# Side-chain replacements in a minibinder against an archaeal DUF424 protein

The starting design was an 81-residue minibinder with four helices, set against a DUF424 domain-containing protein from Archaea. All structures and binding effects described here were predicted computationally, so experiments might show something different.

Target sequence: MMYLKIHDGKGGKVVAVCDRELIGKVLEEGDVFIDLDKYRGFYIGDISDDGAVREALKSFDSANLVGERAVNVALHMNLAEKGDIMYINTTPYIQLYRIEGGEGV

Starting design: GISEAEIKKALKKVLKELKALEKDEPNALGDFAILAVEVLATPGLPTRIKRLLYRVDQAATSGNKKQREKAIEEVKKEIKR

Predicted starting complex, target first:
């Protein structure tokens, strides 16, 4: 299961997805820092399965995906390639953009 | 396209949200993320500004404190251009 939150404003739509078990953790390695405790509210919306996350990822201006399960949904949808995935320790993460010119990373 | 004055106005909003992130305000990441996509979607936005915003967005979402400070300084420098 994952946490899924859709941030929908006048300027655009941002989809935030995080593997459920990562909430409350602070991930840090070198210059990379992802605080899933302080910013849990960015990700915590609905507890969602792969199907619900897939539906949310059909339309977005950007998407923030943290964790193996979250990133795998994007890979299965061909929104990213394995070579685009970044890692903090052993945790995969990626930012996706679908703004002017279709920069789906 | 977009005027230099409009670019600076947008970047001042970005700077304000980056400073809110630096202070760890609870809604700051969501507020910043929405603003970033709004500005990136602006018709005629110069490539140099798009590249800056992508770097700033990466610093905001996964950067440590030093990376966020660098992003703030880059935005300030562009506002003064």

Binder helix 2 lay across the target's strands and loops, with Leu29 against target Tyr39 and Phe42, and Val37 among target Gly12, Val14, Asp61 and Ile99. On helix 3, Tyr54, Asp57 and Gln58 gathered around target Tyr97, while Ser62 and the nearby Asn64 made backbone hydrogen bonds to target Phe33 and Asp31. Binder Asp24, in the loop after helix 1, formed a salt bridge with target Lys38.

Each candidate was built from the best design so far, called the parent sequence, and compared with it.

## Helices 2 and 3

After Ala41 to Pro and Lys50 to Phe, the binder was predicted to bind far more loosely, and no reliable pose emerged. Both original residues had only grazed the target near Glu100. Proline lacks the backbone NH that a helix uses for hydrogen bonding, so it may have disturbed helix 2, although its effect could not be separated from that of the phenylalanine.

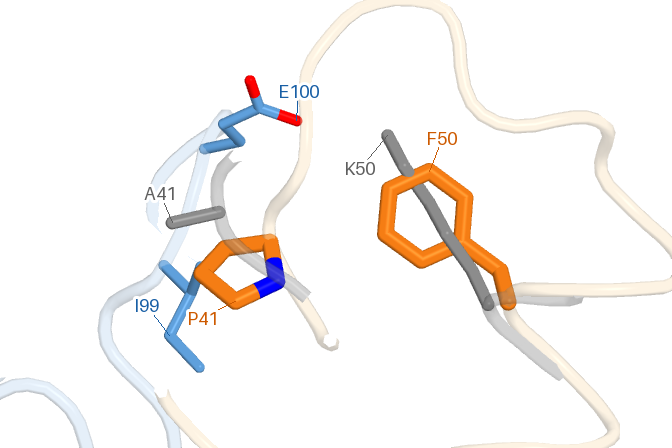
Ala41 to Pro and Lys50 to Phe, laid onto the parent's pose near target Ile99 and Glu100, with old side chains gray, new ones orange and target residues blue. Each close-up shows one of several predicted models, with close polar atoms joined by dashes; a bond that most other predictions lack is treated as absent in the text.

Introducing Gly30 to Ala, Ile34 to Val and Arg68 to Leu sharply decreased the predicted affinity. On helix 2, Ala30 came to rest on target His7, while the shorter Val34 kept target His7 and Gly9 but lost Asp8 and Val14. On helix 4, Leu68 gave up the arginine's faint contact with target Tyr39. These modest changes did not readily explain so large a drop.

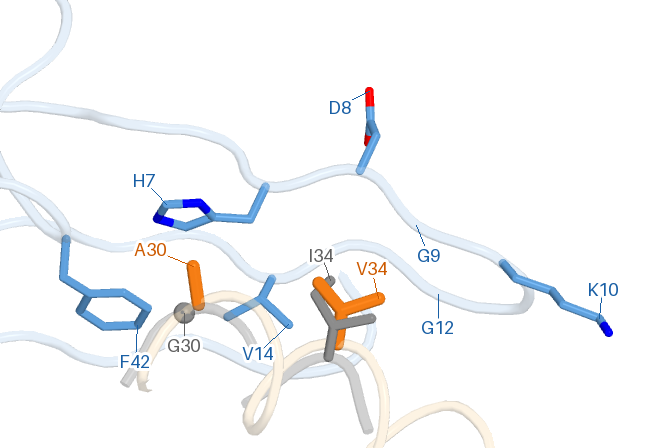
Ile34 to Val and Gly30 to Ala, with target His7, Asp8, Gly9, Val14 and Phe42.

The candidate with Tyr54 to Met and Gln67 to Lys was compared with the parent sequence, and its modelled binding was judged much worse. Met54 still touched target Tyr97, but without an aromatic ring, and exchanged target Glu103 for Ile99. Lys67, on helix 4, hydrogen-bonded to the backbone of target Asp31 but no longer packed against that residue. Binder Leu21 also lost its hold on target Tyr39.

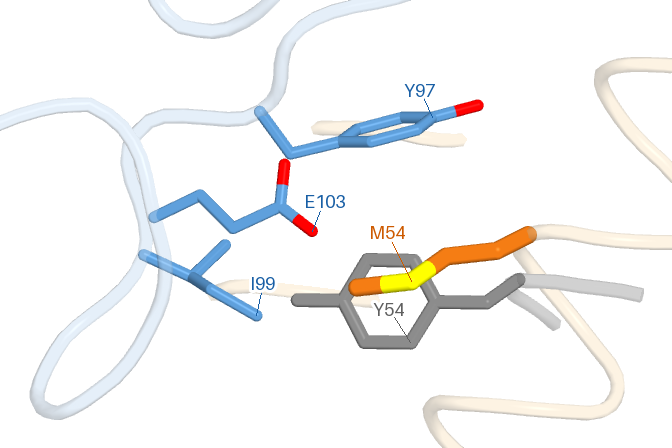
Tyr54 to Met, with target Tyr97, Ile99 and Glu103.

Setting Lys50 to Arg and Tyr54 to His against the parent sequence gave the parent a large advantage in predicted binding. Arg50 found no steady partner, and His54 kept only target Tyr97. Binder Val37 and Leu40 both came away from target Ile99, suggesting that the smaller, more polar ring might have supported this hydrophobic patch less well.

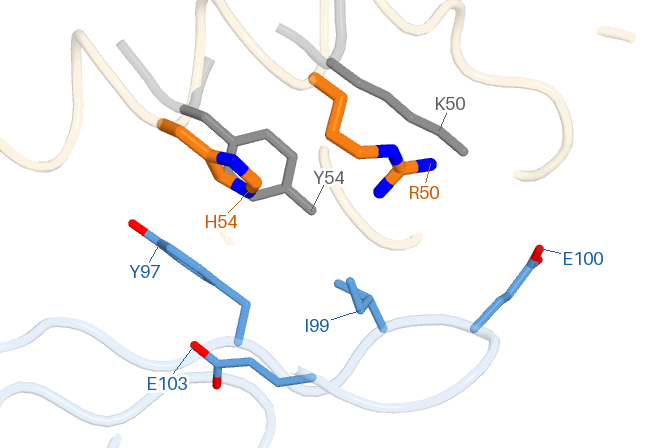
Tyr54 to His and Lys50 to Arg, with target Tyr97, Ile99, Glu100 and Glu103.

## The first loop and the face of helix 2

With Asp24 to Glu and Gly30 to Asp, the computed complex weakened greatly and had no trustworthy pose. Glutamate preserved the charge facing target Lys38. Aspartate at position 30, however, put a charge where glycine had sat close to target His7 and Phe42, and may have been hard to accommodate there.

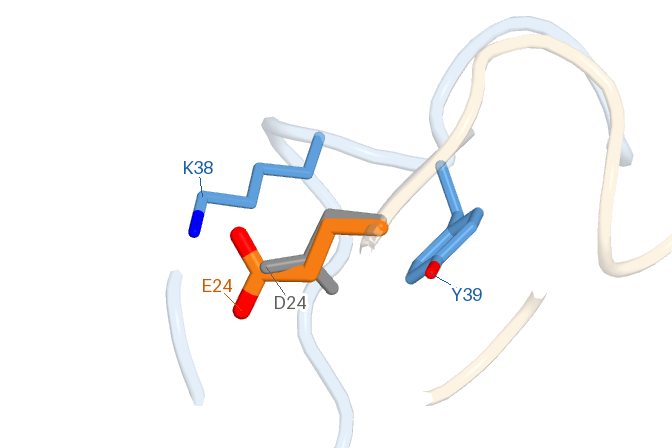
Asp24 to Glu, laid onto the parent's pose beside target Lys38 and Tyr39.

The candidate carrying Leu29 to Ala, Ala41 to Ser and Pro43 to Ser was expected to be a far worse binder than the parent sequence. Its placement was too uncertain for new contacts to be read. Alanine removed most of the side chain that had covered target Tyr39 and Phe42, a plausible cost, whereas binder Pro43, in a loop, had made no lasting contact.

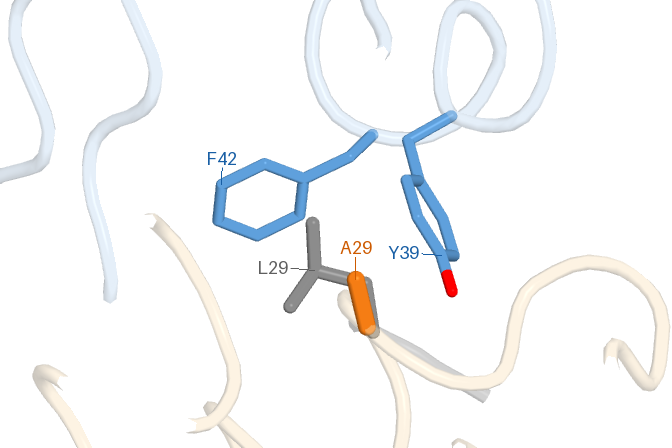
Leu29 to Ala, with target Tyr39 and Phe42.

After Val37 to Ile, Ala41 to Asn and Tyr54 to Asn, predicted binding was much looser, again without a dependable pose. Isoleucine added bulk at a site enclosed by target Gly12, Val14, Asp61 and Ile99, and Asn54 removed the ring beside target Tyr97. Either could have mattered, as could Asn41.

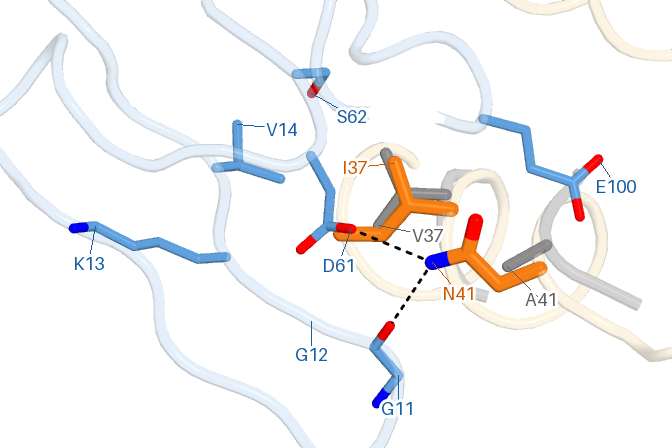
Val37 to Ile and Ala41 to Asn, with target Gly12, Val14, Asp61 and Glu100.

Introducing Val37 to Ala, Glu38 to Arg and Arg68 to Trp greatly lowered the modelled affinity and left the binder's position unresolved. Alanine would have filled less of the valine's site. Arg38 reversed the charge next to target Gly11, where the neighboring Lys10 might have repelled it, and Trp68 added a large ring at the periphery.

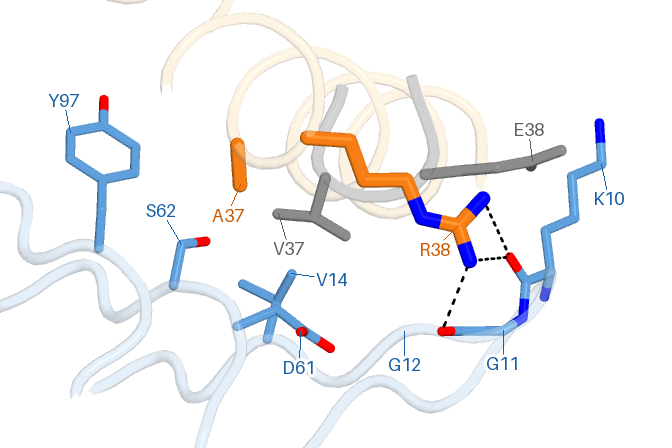
Val37 to Ala and Glu38 to Arg, with target Lys10, Gly11, Gly12, Val14 and Asp61.

When Val37 to Ser and Gln58 to Val were assessed, predicted binding was judged far worse, with no convincing pose. Serine placed a hydroxyl in a largely nonpolar site, and valine could not make the glutamine's hydrogen bond to target Tyr97. Larger, smaller and polar residues at position 37 had all accompanied a lost pose, suggesting a close fit for valine, though none was tested alone.

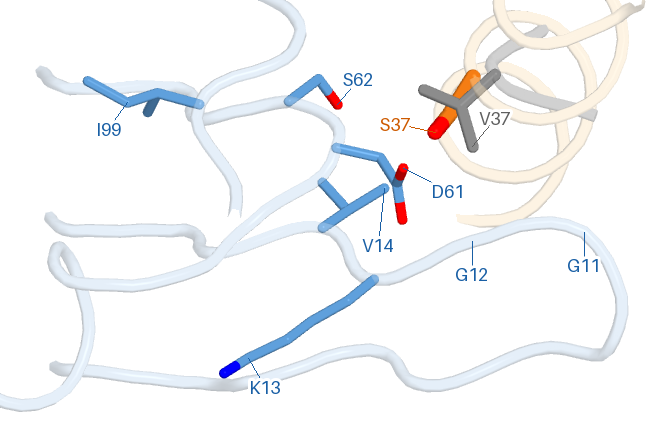
Val37 to Ser, with target Gly12, Val14, Asp61 and Ile99.

Comparing Ile34 to Val and Ala41 to Lys with the parent sequence gave the candidate the advantage in predicted binding. Val34 retained only target His7. Where alanine had scarcely reached the target, Lys41 formed a salt bridge with target Asp61 and a hydrogen bond to the backbone of target Gly11. Its length and charge were the likelier source of the gain, since Val34 lost contacts and had also appeared in a poor candidate. Both replacements were carried forward in the new parent sequence.

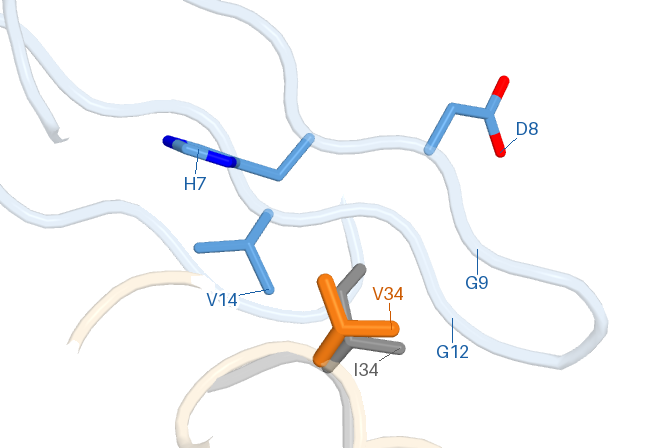
Ile34 to Val, with target His7, Asp8, Gly9, Gly12 and Val14.

## The end of helix 3 and the loop beyond

With Gly63 to Asn and Asn64 to Met in the binder, the complex was predicted to weaken greatly. Asn63 gained packing on target Phe33 and Tyr39. Met64, however, touched only target Val32, giving up the hydrogen bonds to the backbone of target Gly30 and Asp31. The loop may have needed its glycine and asparagine to adopt a shape that paired with this stretch of the target.

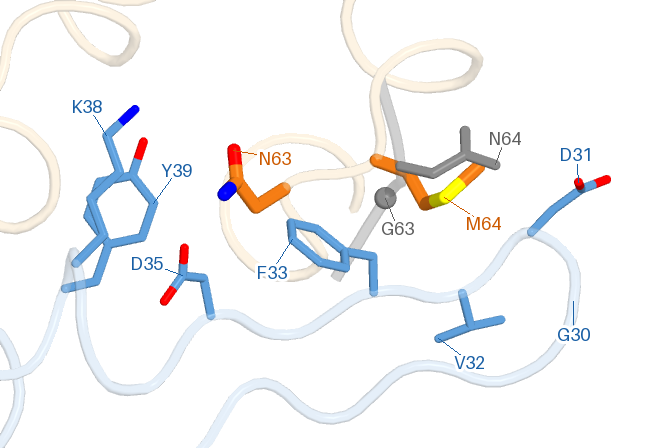
Asn64 to Met and Gly63 to Asn, with target Gly30, Asp31, Val32, Phe33 and Tyr39.

The candidate with Asp24 to Ala, Val34 to Phe and Ser62 to Gln was computed to be a much poorer binder than the parent sequence. Ala24 lost the salt bridge to target Lys38, while Gln62 kept its backbone bond and added contacts with target Tyr93 and Gln95. Phe34 left target His7 for the glycine-rich loop, as binder Val37 and Glu38 lost packing on that loop's Gly12 and Gly11. The ring may have crowded out its neighbors.

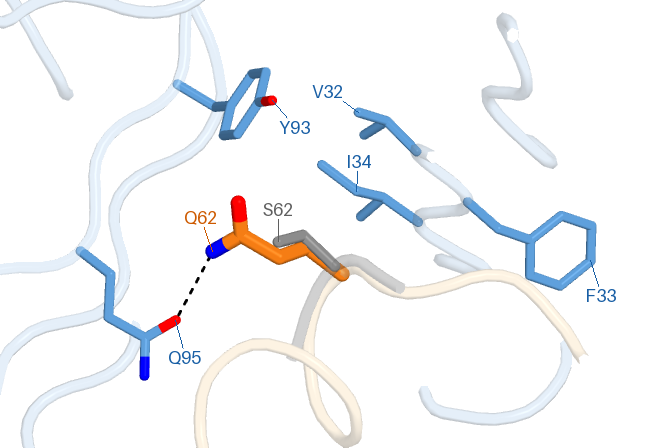
Ser62 to Gln, with target Phe33, Ile34, Tyr93 and Gln95.

## Around target Tyr39, Phe42 and Tyr97

After Leu29 to His, Ala33 to Leu and Gln58 to Arg, the binder was expected to bind far more loosely. His29 still met target Tyr39 and Phe42, but Leu33 lost target Val14, and Arg58 held neither Gln95 nor Tyr97 of the target. Binder Lys41 also lost its hydrogen bond to target Gly11, perhaps because the bulkier Leu33 shifted helix 2.

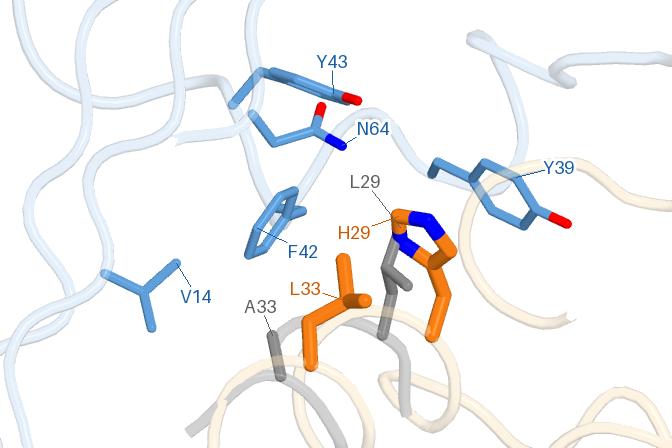
Leu29 to His and Ala33 to Leu, with target Val14, Tyr39 and Phe42.

Introducing Asp24 to Thr, Leu29 to Tyr and Ala33 to Ser decreased the predicted affinity, though less severely. Tyr29 and Ser33 kept their predecessors' partners, while Thr24 only brushed target Lys38. The small serine may have preserved the spacing of helix 2, but both new hydroxyls on that helix sat by a largely nonpolar surface.

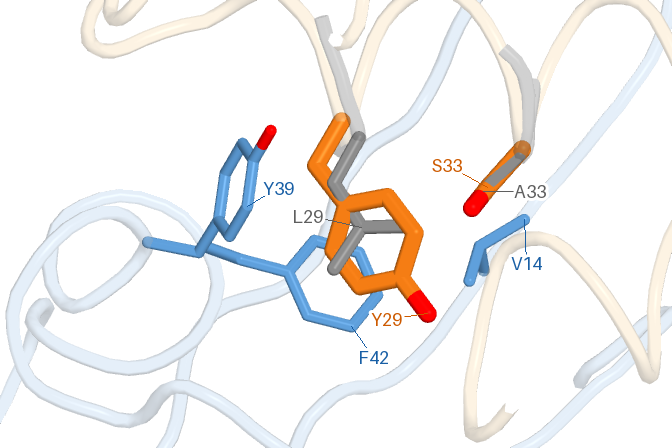
Leu29 to Tyr and Ala33 to Ser, with target Val14, Tyr39 and Phe42.

The candidate with Asp24 to Ser and Asp57 to Phe was weighed against the parent sequence, and its computed binding was judged much worse. Ser24 made little contact with target Lys38. Phe57 rested on target Gln95 but could not replace the aspartate's hydrogen bonds to target Gln95 and Tyr97, which had probably helped position helix 3.

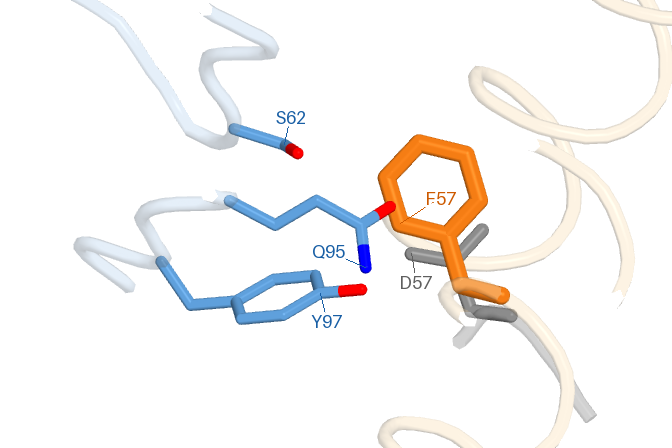
Asp57 to Phe, with target Ser62, Gln95 and Tyr97.

Between the candidate with Asp24 to Gln and Leu29 to Val and the parent sequence, predicted binding strongly favored the parent. Gln24 had no stable contact. Val29 still touched target Tyr39 and Phe42, but binder Leu21 lost its packing on Tyr39, and binder Ser62 its backbone bond to target Phe33. The shorter, branched side chain may have changed how the binder sat.

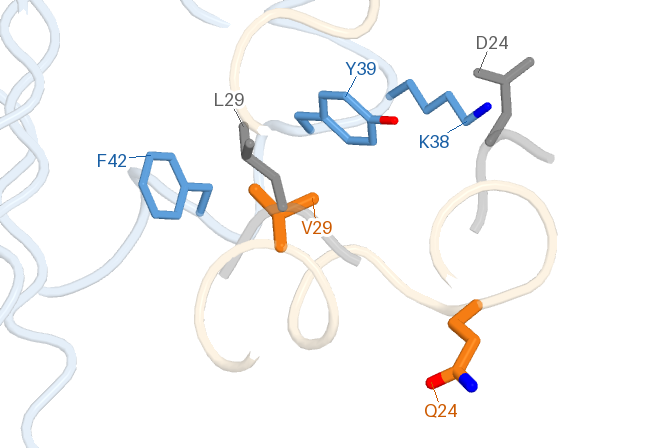
Leu29 to Val and Asp24 to Gln, with target Lys38, Tyr39 and Phe42.

With Asp24 to Gly, Gln58 to Lys and Thr61 to His, the modelled complex strengthened. Gly24 gave up the salt bridge to target Lys38, and Lys58 packed on target Tyr97 in place of the glutamine's hydrogen bond. Where threonine had made only glancing contacts, His61 packed against target Phe42, Asn64 and Gln95. Its ring plausibly filled unused space, although no replacement was isolated. The lost salt bridge was evidently dispensable here, so its absence was unlikely to explain the earlier declines by itself. All three replacements entered the parent sequence.

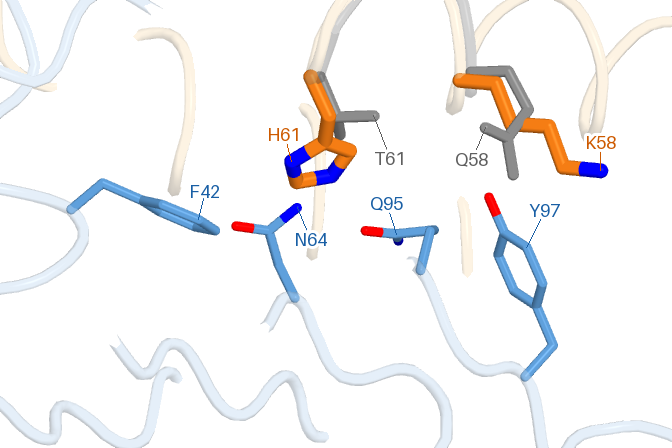
Thr61 to His and Gln58 to Lys, with target Phe42, Asn64, Gln95 and Tyr97.

## Beside the glycine-rich loop and target Ile99

The candidate carrying Glu38 to Leu and Leu40 to His was predicted to be a far worse binder than the parent sequence. Leu38 packed along target Lys10 to Gly12 but could not make the glutamate's hydrogen bonds to that backbone. His40 kept target Ile99 and added a hydrogen bond to the backbone of target Glu100, while binder Lys58 left target Tyr97. Covering the loop's polar backbone without bonding to it may have been costly.

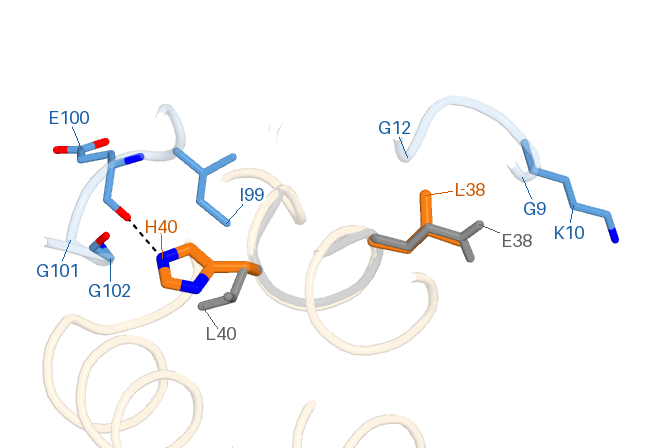
Glu38 to Leu and Leu40 to His, with target Lys10, Gly12, Ile99 and Glu100.

## The interface as a whole

The best design carried Asp24 to Gly, Ile34 to Val, Ala41 to Lys, Gln58 to Lys and Thr61 to His. It was predicted to bind better than the starting design, and its interface was modelled with confidence.

Final design: GISEAEIKKALKKVLKELKALEKGEPNALGDFAVLAVEVLKTPGLPTRIKRLLYRVDKAAHSGNKKQREKAIEEVKKEIKR

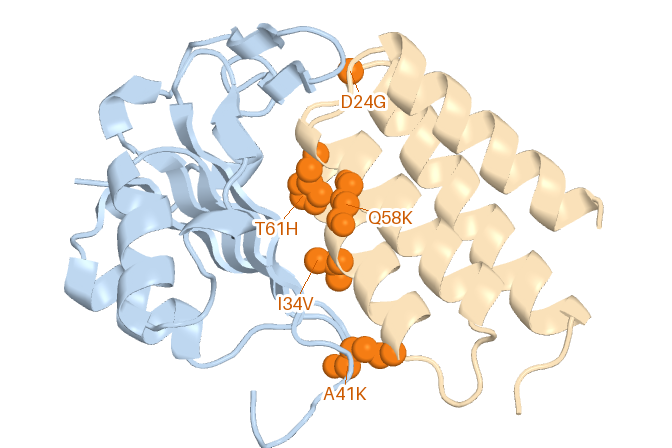
The final complex, with the target pale blue, the binder pale orange and side chains that differ from the start shown as orange spheres.

Because replacements always came in groups, the preferences at single positions remained inferences. On binder helix 2, the predictions favored closely fitting nonpolar side chains: Leu29 on target Tyr39 and Phe42, a small Ala33 on target Val14, Val37 in its enclosed site and Leu40 on target Ile99. Next to these they favored polar partners, with Glu38 bonding to the backbone of the glycine-rich loop and a long, positive Lys41 reaching target Asp61.

On helix 3, they favored an aromatic Tyr54 against target Tyr97, Asp57 hydrogen-bonding to target Gln95 and Tyr97, and His61, accompanied by Lys58, packing toward target Phe42. Binder Ser62, Gly63 and Asn64 were best left in place, preserving the backbone pairing along target Gly30 to Phe33.

The predictions disfavored proline within helix 2, bulk at binder positions 33 and 34, a change of size or polarity at 29 or 37, and hydrophobic replacements for the hydrogen-bonding residues at 38, 57 and 64.